# Fitting an antibody to a bacterial dUTPase

This site on bacterial deoxyuridine 5'-triphosphate nucleotidohydrolase (dUTPase) poses a mixed chemical problem. A nonpolar patch lies near basic and acidic side chains, so a binder must cover the greasy surface without burying charges that lack partners.

Target sequence: MENFKVKLLREDARLPYKATAGAAAYDLYSANAEDIVLKPGEYAGVPSGIAIELPSERYVALVFSRSGHGVKHGVSLSNSVGVIDSDYRGEITVGLINHGHEPFTVSHGDRIAQLMIIELASLGMVESDELCDTERGAGGFGSTGR

Starting antibody Fv: VH: QVQLVQSGAEVKKPGASVKVSCKASGYLSILAEIHWVRQAPGQGLEYMGWIILLLPGTNYAQKFQGRVTMTRDTSISTVYMEVRRLRSDDTAVYYCATEDEFEEVWGQGTLVTVSS VL: DIVMTQSPSSLSASVGDRVTITCRASQNIRYYLHWYQHEPGKAPKLLIYAASSLKGGVTSRFSGSGSGTDFTLTISTLQPEDFATYYCLQDKEELETFGGGTKVDIK

This is the structural model for those sequences.
Amino acid sequence: MENFKVKLLREDARLPYKATAGAAAYDLYSANAEDIVLKPGEYAGVPSGIAIELPSERYVALVFSRSGHGVKHGVSLSNSVGVIDSDYRGEITVGLINHGHEPFTVSHGDRIAQLMIIELASLGMVESDELCDTERGAGGFGSTGR
Amino acid sequence: QVQLVQSGAEVKKPGASVKVSCKASGYLSILAEIHWVRQAPGQGLEYMGWIILLLPGTNYAQKFQGRVTMTRDTSISTVYMEVRRLRSDDTAVYYCATEDEFEEVWGQGTLVTVSS
Amino acid sequence: DIVMTQSPSSLSASVGDRVTITCRASQNIRYYLHWYQHEPGKAPKLLIYAASSLKGGVTSRFSGSGSGTDFTLTISTLQPEDFATYYCLQDKEELETFGGGTKVDIK
């Protein structure tokens, strides 16, 4: 089993948590010393208190919104999905934005996002004037009419 | 808009198993969780756990650990919740639920009756 | 698991009454507390999220207050359609838990 390394950058930072070994994503926790209050429309970077080392450049780490934040708080990641390249060793900072109608507070130890590690395909890009057709194609119904 | 459609009512004997399906239609985010909740007659709502449809990921409430298994078939956008070694107190309406970006969506519920 | 304790377990009230339902969490959940209305034969309906925020489309007769461990759902002027069971739910942790419910019966 191949591993990635996690460094705790702050005294009370929490390691990412995965409910089962086979789960796709880890929970990420906030490590802010003081509450961060997001008024409606505001955004802020929330420190996770961790840095990671991926095994090689074949991997990337992705950061996704926490379940429940969208519907029940109006909060999402400010950049939709965070991308952490394999050579980044800085603190993982989660950008949160409040689309809701009420202030949202991030306190230390809150579950703020999800972290997923994926392997990148090794593909080259080639410009082409043509693409092969599929049943799905570029359009809607393939109706012949009557 | 996401919709959840569950399988029909079932009647089972004690000791048997039941597998309830929940089919999602519409867009789900890649890590969207599908939650399972039940209500026995005359009882409150009871949280059972969650499963991610599109990627691996499950978590079970401690009461159900070991008796409940959640599985998925991404080819038909369906998750399953199985309760084994059924007892009479497993008689309940079982619900699946999920969130799209802005709305909470519930299945219609599946009545499972366990009777000897 | 975080235990959610609701009170009362049931109550009887008349149309027009002010109804108050309480929920206590076994540990600090700040405002990760939500209120649901449930009628038999229907799916649960989200009323209040994040302790005090009214879900869109829900009548303003419903309100929520509290934070930390103690929370209150209030129905200001009970209507016939409010005859249901009400649940608090916490999602502070990855595994959610419901309170035991409060059945509101018309007197």
């Amino acid at each position: 089993m191949e591993n990635f390394k996690v460094k705790l950058l702050r005294e009370d930072a929490r390691l990412p948590y995965k409910a089962t070994a086979g789960a796709a994503a880890y929970d990420l926790y906030s490590a802010n010393a003081e509450d961060i209050v997001l008024k409606p429309g505001e955004y802020a970077g929330v420190p996770s208190g961790i840095a990671i080392e991926l095994p090689s450049e074949r991997y990337v780490a992705l950061v996704f919104s926490r379940s429940g934040h969208g519907v029940k708080h109006g909060v999402s990641l400010s950049n939709s999905v965070g991308v952490i390249d394999s050579d980044y060793r800085g603190e993982i900072t989660v950008g949160l934005i409040n689309h809701g109608h009420e202030p949202f507070t991030v306190s230390h130890g809150d579950r703020i996002a999800q972290l997923m590690i994926i392997e990148l395909a090794s593909l080259g890009m080639v410009e082409s004037d043509e693409l092969c057709d599929t049943e799905r194609g570029a359009g809607g119904f393939g109706s012949t009419g009557r | 808009q996401v919709q959840l459609v569950q399988s029909g009512a079932e009647v089972k004997k004690p000791g048997a198993s039941v597998k309830v399906s929940c089919k999602a239609s519409g867009y789900l985010s890649i890590l969207a969780e599908i939650h399972w909740v039940r209500q026995a007659p005359g009882q409150g709502l009871e949280y059972m756990g969650w499963i991610i449809l599109l990627l691996p990921g499950t978590n079970y409430a401690q009461k159900f650990q070991g008796r409940v298994t959640m599985t998925r078939d991404t080819s038909i956008s369906t998750v399953y919740m199985e309760v084994r070694r059924l007892r009479s107190d497993d008689t309940a309406v079982y619900y699946c639920a999920t969130e799209d970006e802005f709305e909470e969506v519930w299945g219609q519920g599946t009545l499972v009756t366990v009777s000897s | 698991d975080i235990v959610m304790t609701q009170s009362p377990s049931s109550l009887s009230a008349s149309v027009g009454d002010r109804v108050t339902i309480t929920c206590r969490a076994s540990q600090n959940i700040r405002y990760y507390l939500h209120w649901y209305q449930h009628e038999p034969g229907k799916a649960p309906k989200l009323l209040i999220y994040a302790a005090s925020s009214l879900k869109g489309g829900v009548t303003s007769r419903f309100s929520g207050s509290g934070s930390g461990t103690d929370f209150t759902l209030t129905i200001s002027t009970l209507q016939p359609e409010d005859f249901a069971t009400y649940y608090c739910l916490q999602d502070k942790e990855e595994l959610e838990t419901f309170g035991g419910g409060t059945k509101v019966d018309i007197k």

Binder residues carry HC (heavy chain) or LC (light chain), and unprefixed residues belong to the target. Numbering is sequential along each chain. All structures and outcomes here are computed predictions, not measurements, and real binding may differ.

## Step 1: HC E33→D + HC P56→D + HC N59→T + LC E96→D

Modelling places these four substitutions below the starting design. Originally, HC E33 hydrogen-bonds to S67, HC P56 pairs backbones with A24, HC N59 rests against A19, and LC E96 grazes K72. The variant cannot be positioned reliably, so its contacts are unknown and no single substitution can be blamed.

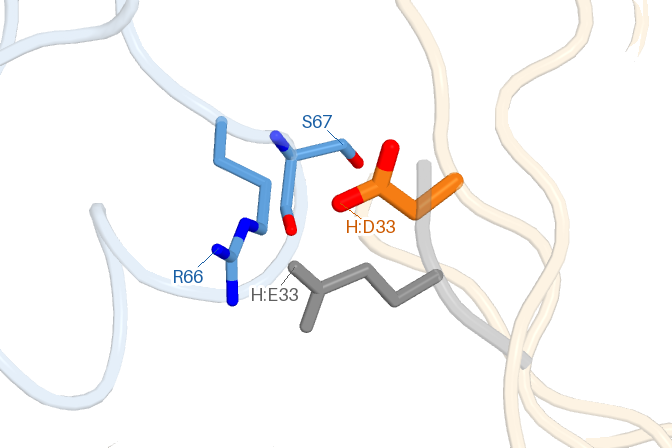
HC E33→D near R66 and S67, with the old side chain gray, the new one orange and target residues blue. In every panel, a dashed line is a polar contact in that particular model; the discussion ignores those that don't recur across predictions.

## Step 2: LC Y31→N

If the binder takes on LC Y31→N, its predicted engagement is greatly enhanced, making this the best design so far. The CDR-L1 tyrosine lies against H73, F104 and T105 and hydrogen-bonds to the T105 backbone. Asparagine only brushes H73, and HC E99 loses its bond to the G68 backbone. These losses do not explain the gain, though the bulky ring may have fitted awkwardly.

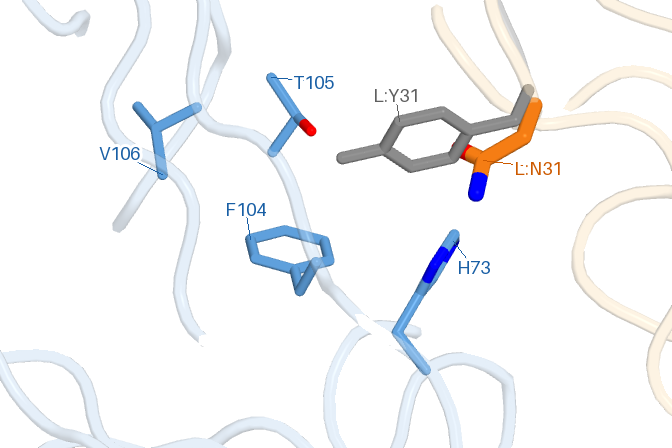
LC Y31→N beside H73, F104 and T105.

## Step 3: LC E94→H

Predicted engagement wanes with LC E94→H, and the substitution is dropped. The CDR-L3 glutamate leans on R111 but sits near the like charge of D27. Histidine removes that repulsion, contacts Y17 and D27, and hydrogen-bonds to D27 and Y29. However, the LC K92 backbone loses its hydrogen bond to R111, which may outweigh the local gains.

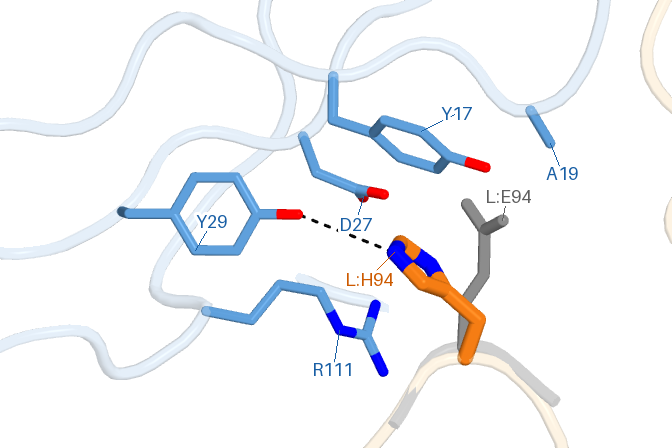
LC E94→H among Y17, D27, Y29 and R111.

## Step 4: HC E101→K + LC R30→Q + LC Y49→P + LC E94→H

After these substitutions, computed affinity is higher than for the best design so far, and all four are kept. LC Q30 gives up arginine's salt bridge with D110 and bond to the T105 backbone, but hydrogen-bonds to S107 and D110. LC H94 bonds to D27, this time staying against R111. Framework LC P49 contacts K72 as tyrosine did, and HC K101 skims G70 and V71.

Elsewhere, LC D91 gains a salt bridge with K72, HC E99 regains its G68 bond, and LC K92 exchanges its R111 bond for a salt bridge with D110. Better charge pairing may be responsible, but no substitution can be credited individually.

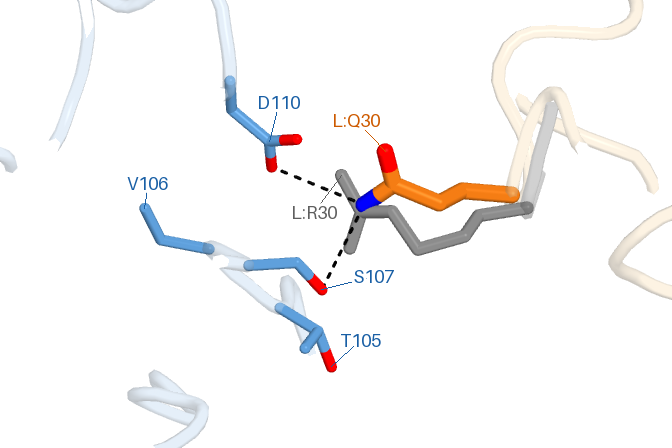
LC R30→Q near T105, S107 and D110.

## Step 5: HC L31→P

The prediction puts HC L31→P below the best design so far. The CDR-H1 leucine spans A25, F64 and Q114, whereas proline reaches only F64. HC L55 also leaves A24, and the LC E93 backbone loses a bond to R111. Proline seems too compact to cover this patch, and leucine stays.

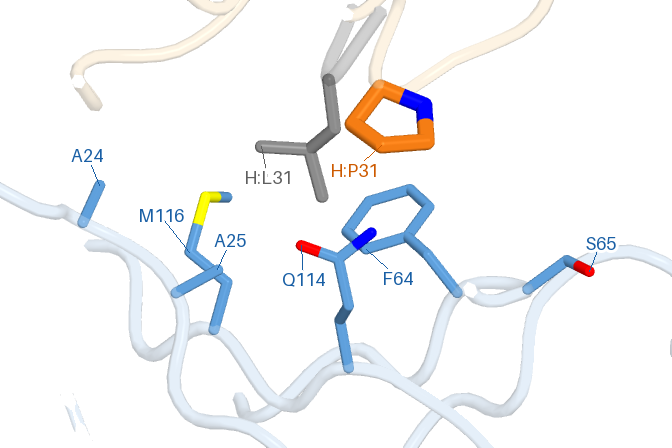
HC L31→P facing A25, F64 and Q114.

## Step 6: HC S29→P

With HC S29→P, engagement is expected to improve, and the substitution is carried forward. Neither residue touches the target consistently, so contacts offer no explanation. Proline restricts backbone motion and may steady CDR-H1, where HC I30 and HC L31 meet F64.

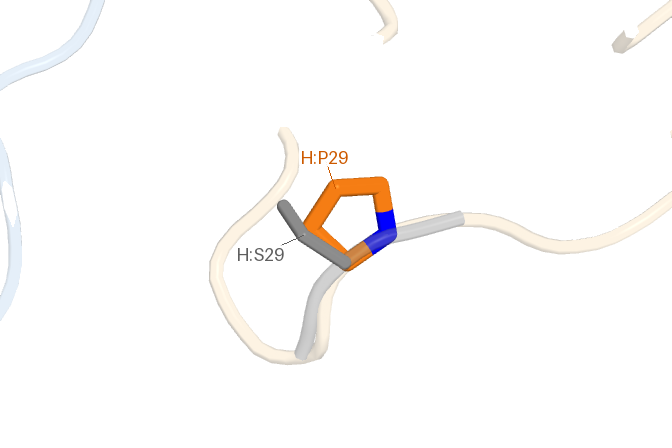
HC S29→P, with no target residue close enough to draw.

## Step 7: LC H34→T

Modelled engagement persists about unchanged with LC H34→T, so histidine is retained. Histidine presses against K72, which the shorter threonine scarcely reaches. HC E104 loses its salt bridge with K72 while HC E99 gains contact with S67, changes that may roughly offset each other.

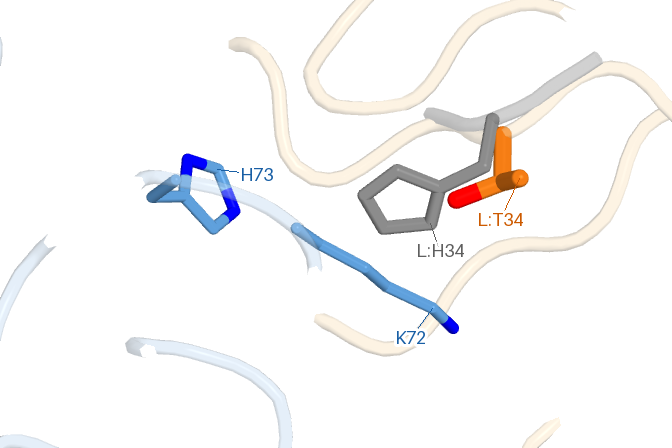
LC H34→T beside K72 and H73.

## Step 8: HC L31→G + HC F102→N + HC E104→D + LC P49→I

After this combination, predicted affinity is much lower, and none of it is kept. Beforehand, HC L31 covers the F64 patch, HC F102 grazes V71, HC E104 pairs with the charge of K72, and LC P49 touches that lysine. No dependable complex emerges for the variant. Removing the leucine side chain is a plausible cost, but its effect is not isolated.

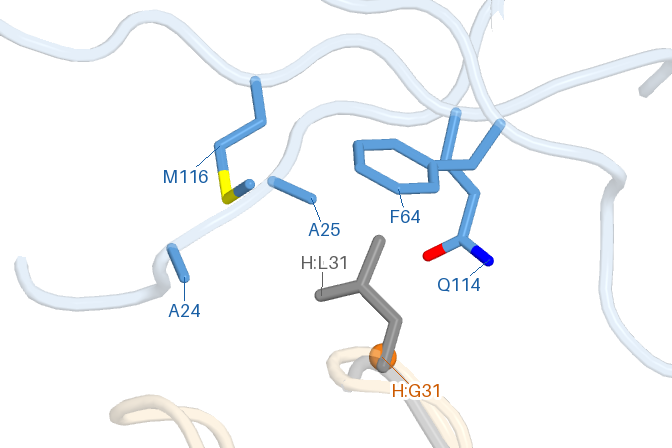
HC L31→G near A25, F64 and Q114, with the variant laid onto the earlier design's pose.

## Step 9: HC L31→G + HC L55→I + LC P49→M + LC E93→A

The calculation places this set far below the best design so far, and it is discarded. HC G31 loses A25 and hardly meets F64 or Q114, while HC I55 keeps M116 but loses A24. LC M49 adds V71 to the K72 contact, and LC A93, like the glutamate, only brushes R111. Thinner nonpolar packing by the heavy chain is the likeliest cause.

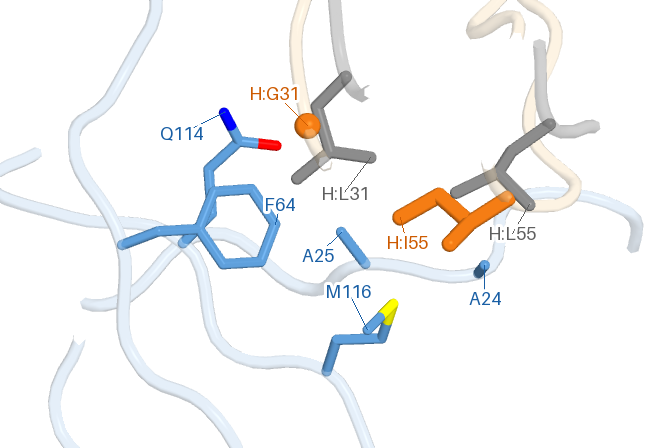
HC L31→G + HC L55→I near A24, A25, F64, Q114 and M116.

## Step 10: LC Y32→D

If the binder takes on LC Y32→D, its predicted engagement is severely impaired, so tyrosine stays. The ring lies against R66, H69 and H73, and the residue hydrogen-bonds to H69. Aspartate instead forms a salt bridge with R66 and a hydrogen bond to H73. LC L46 gains contact with K72, but the LC D91 backbone releases R66. The new charge pair apparently cannot replace broad aromatic contact.

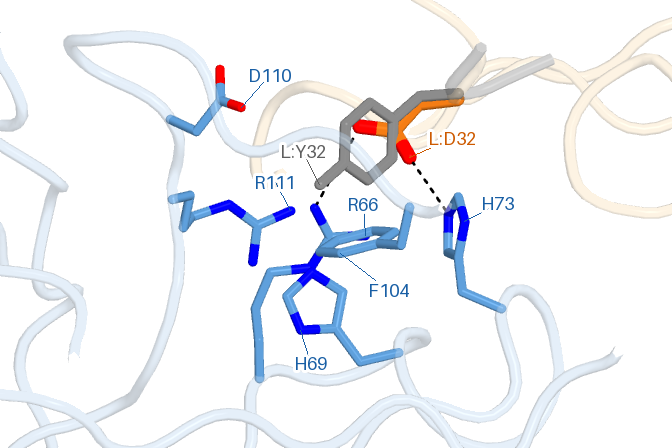
LC Y32→D among R66, H69 and H73.

## Step 11: LC H94→L

Computed engagement weakens with LC H94→L, which is not adopted. Leucine still touches D27 and R111 and adds Y17, but cannot make histidine's hydrogen bond to D27. Covering a carboxylate without offering a polar partner probably carries a cost.

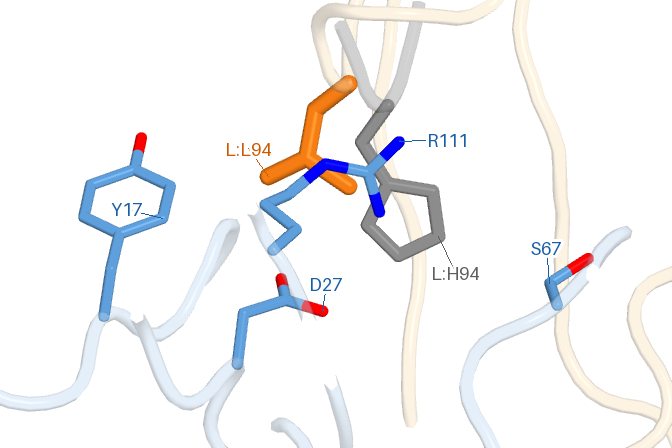
LC H94→L near Y17, D27 and R111.

## Step 12: HC P56→S

After HC P56→S, expected affinity is far lower, and proline remains. Serine preserves the backbone pairing with A24 and adds a hydrogen bond to the G22 backbone, so contacts do not account for the drop. Proline may hold CDR-H2 in a shape that suits this target loop.

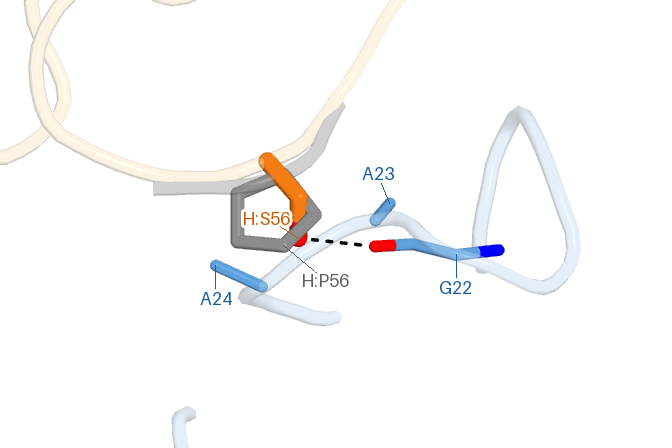
HC P56→S alongside G22, A23 and A24.

## Step 13: LC D91→Q

Modelling ranks LC D91→Q below the best design so far, so aspartate is kept. It forms salt bridges with R66 and K72, while its backbone bonds to R66 and R111. Neutral glutamine retains the backbone bond to R66 and hydrogen-bonds to K72, and LC H94 picks up Y17. Losing a negative charge between two basic residues probably outweighs these additions.

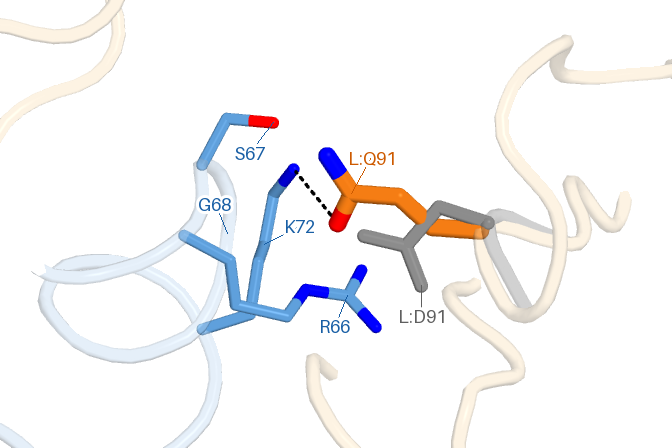
LC D91→Q near R66 and K72.

## Step 14: LC P49→Q

With LC P49→Q, engagement is predicted to suffer, and proline is retained. Both residues contact K72, and LC L46 now does too, but LC D91 loses its salt bridge with R66. The cost may therefore be indirect, arising in the neighbouring charge network.

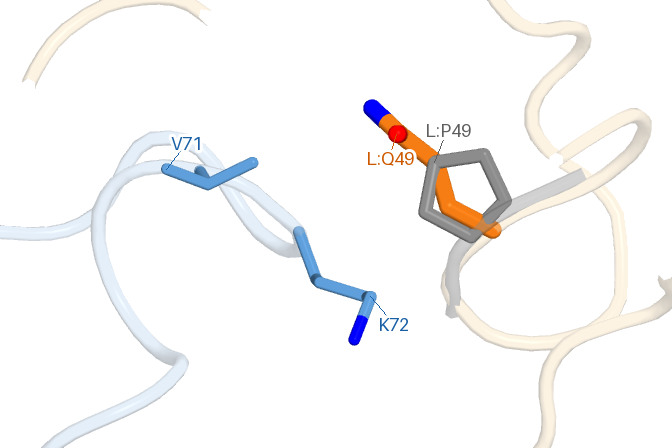
LC P49→Q beside V71 and K72.

## The resulting design

The overall best design comes from step 6 and carries HC S29→P + HC E101→K + LC R30→Q + LC Y31→N + LC Y49→P + LC E94→H. It is predicted to be far better than the start, with a confidently modelled interface.

Final sequence: VH: QVQLVQSGAEVKKPGASVKVSCKASGYLPILAEIHWVRQAPGQGLEYMGWIILLLPGTNYAQKFQGRVTMTRDTSISTVYMEVRRLRSDDTAVYYCATEDKFEEVWGQGTLVTVSS VL: DIVMTQSPSSLSASVGDRVTITCRASQNIQNYLHWYQHEPGKAPKLLIPAASSLKGGVTSRFSGSGSGTDFTLTISTLQPEDFATYYCLQDKEHLETFGGGTKVDIK

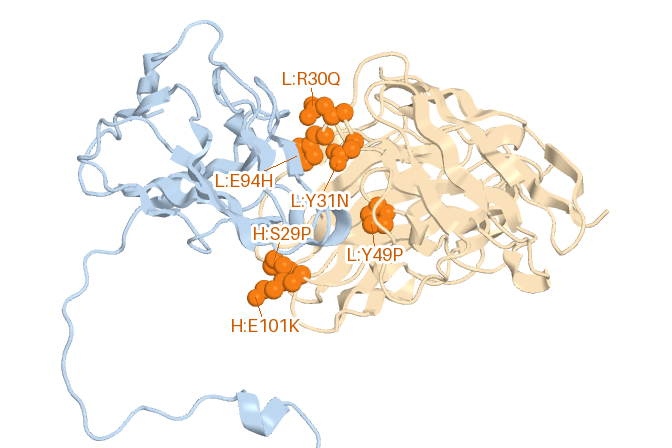
The whole final complex, with the target pale blue, the binder pale orange and side chains that differ from the start as orange spheres.

## What this target wants

On the nonpolar side, the predictions favor substantial aliphatic side chains: HC I30 and HC L31 over F64, and HC L55 against A24 and M116. They favor proline at HC 29 and HC 56, probably for loop shape, but not at HC 31, where reach seems to matter.

On the charged side, they favor an acid at LC 91 between R66 and K72, with HC E99 and HC E104 also pairing with K72 and LC P49 alongside. LC 32 does better with an aromatic ring, whereas LC 31 does better with small, polar asparagine. Histidine beats leucine at LC 94 beside D27, although it improves on glutamate only as part of a combination.

The predictions argue against trimming the nonpolar contacts, neutralizing LC D91, or trading the rings of LC Y32 and HC P56 for an extra polar bond.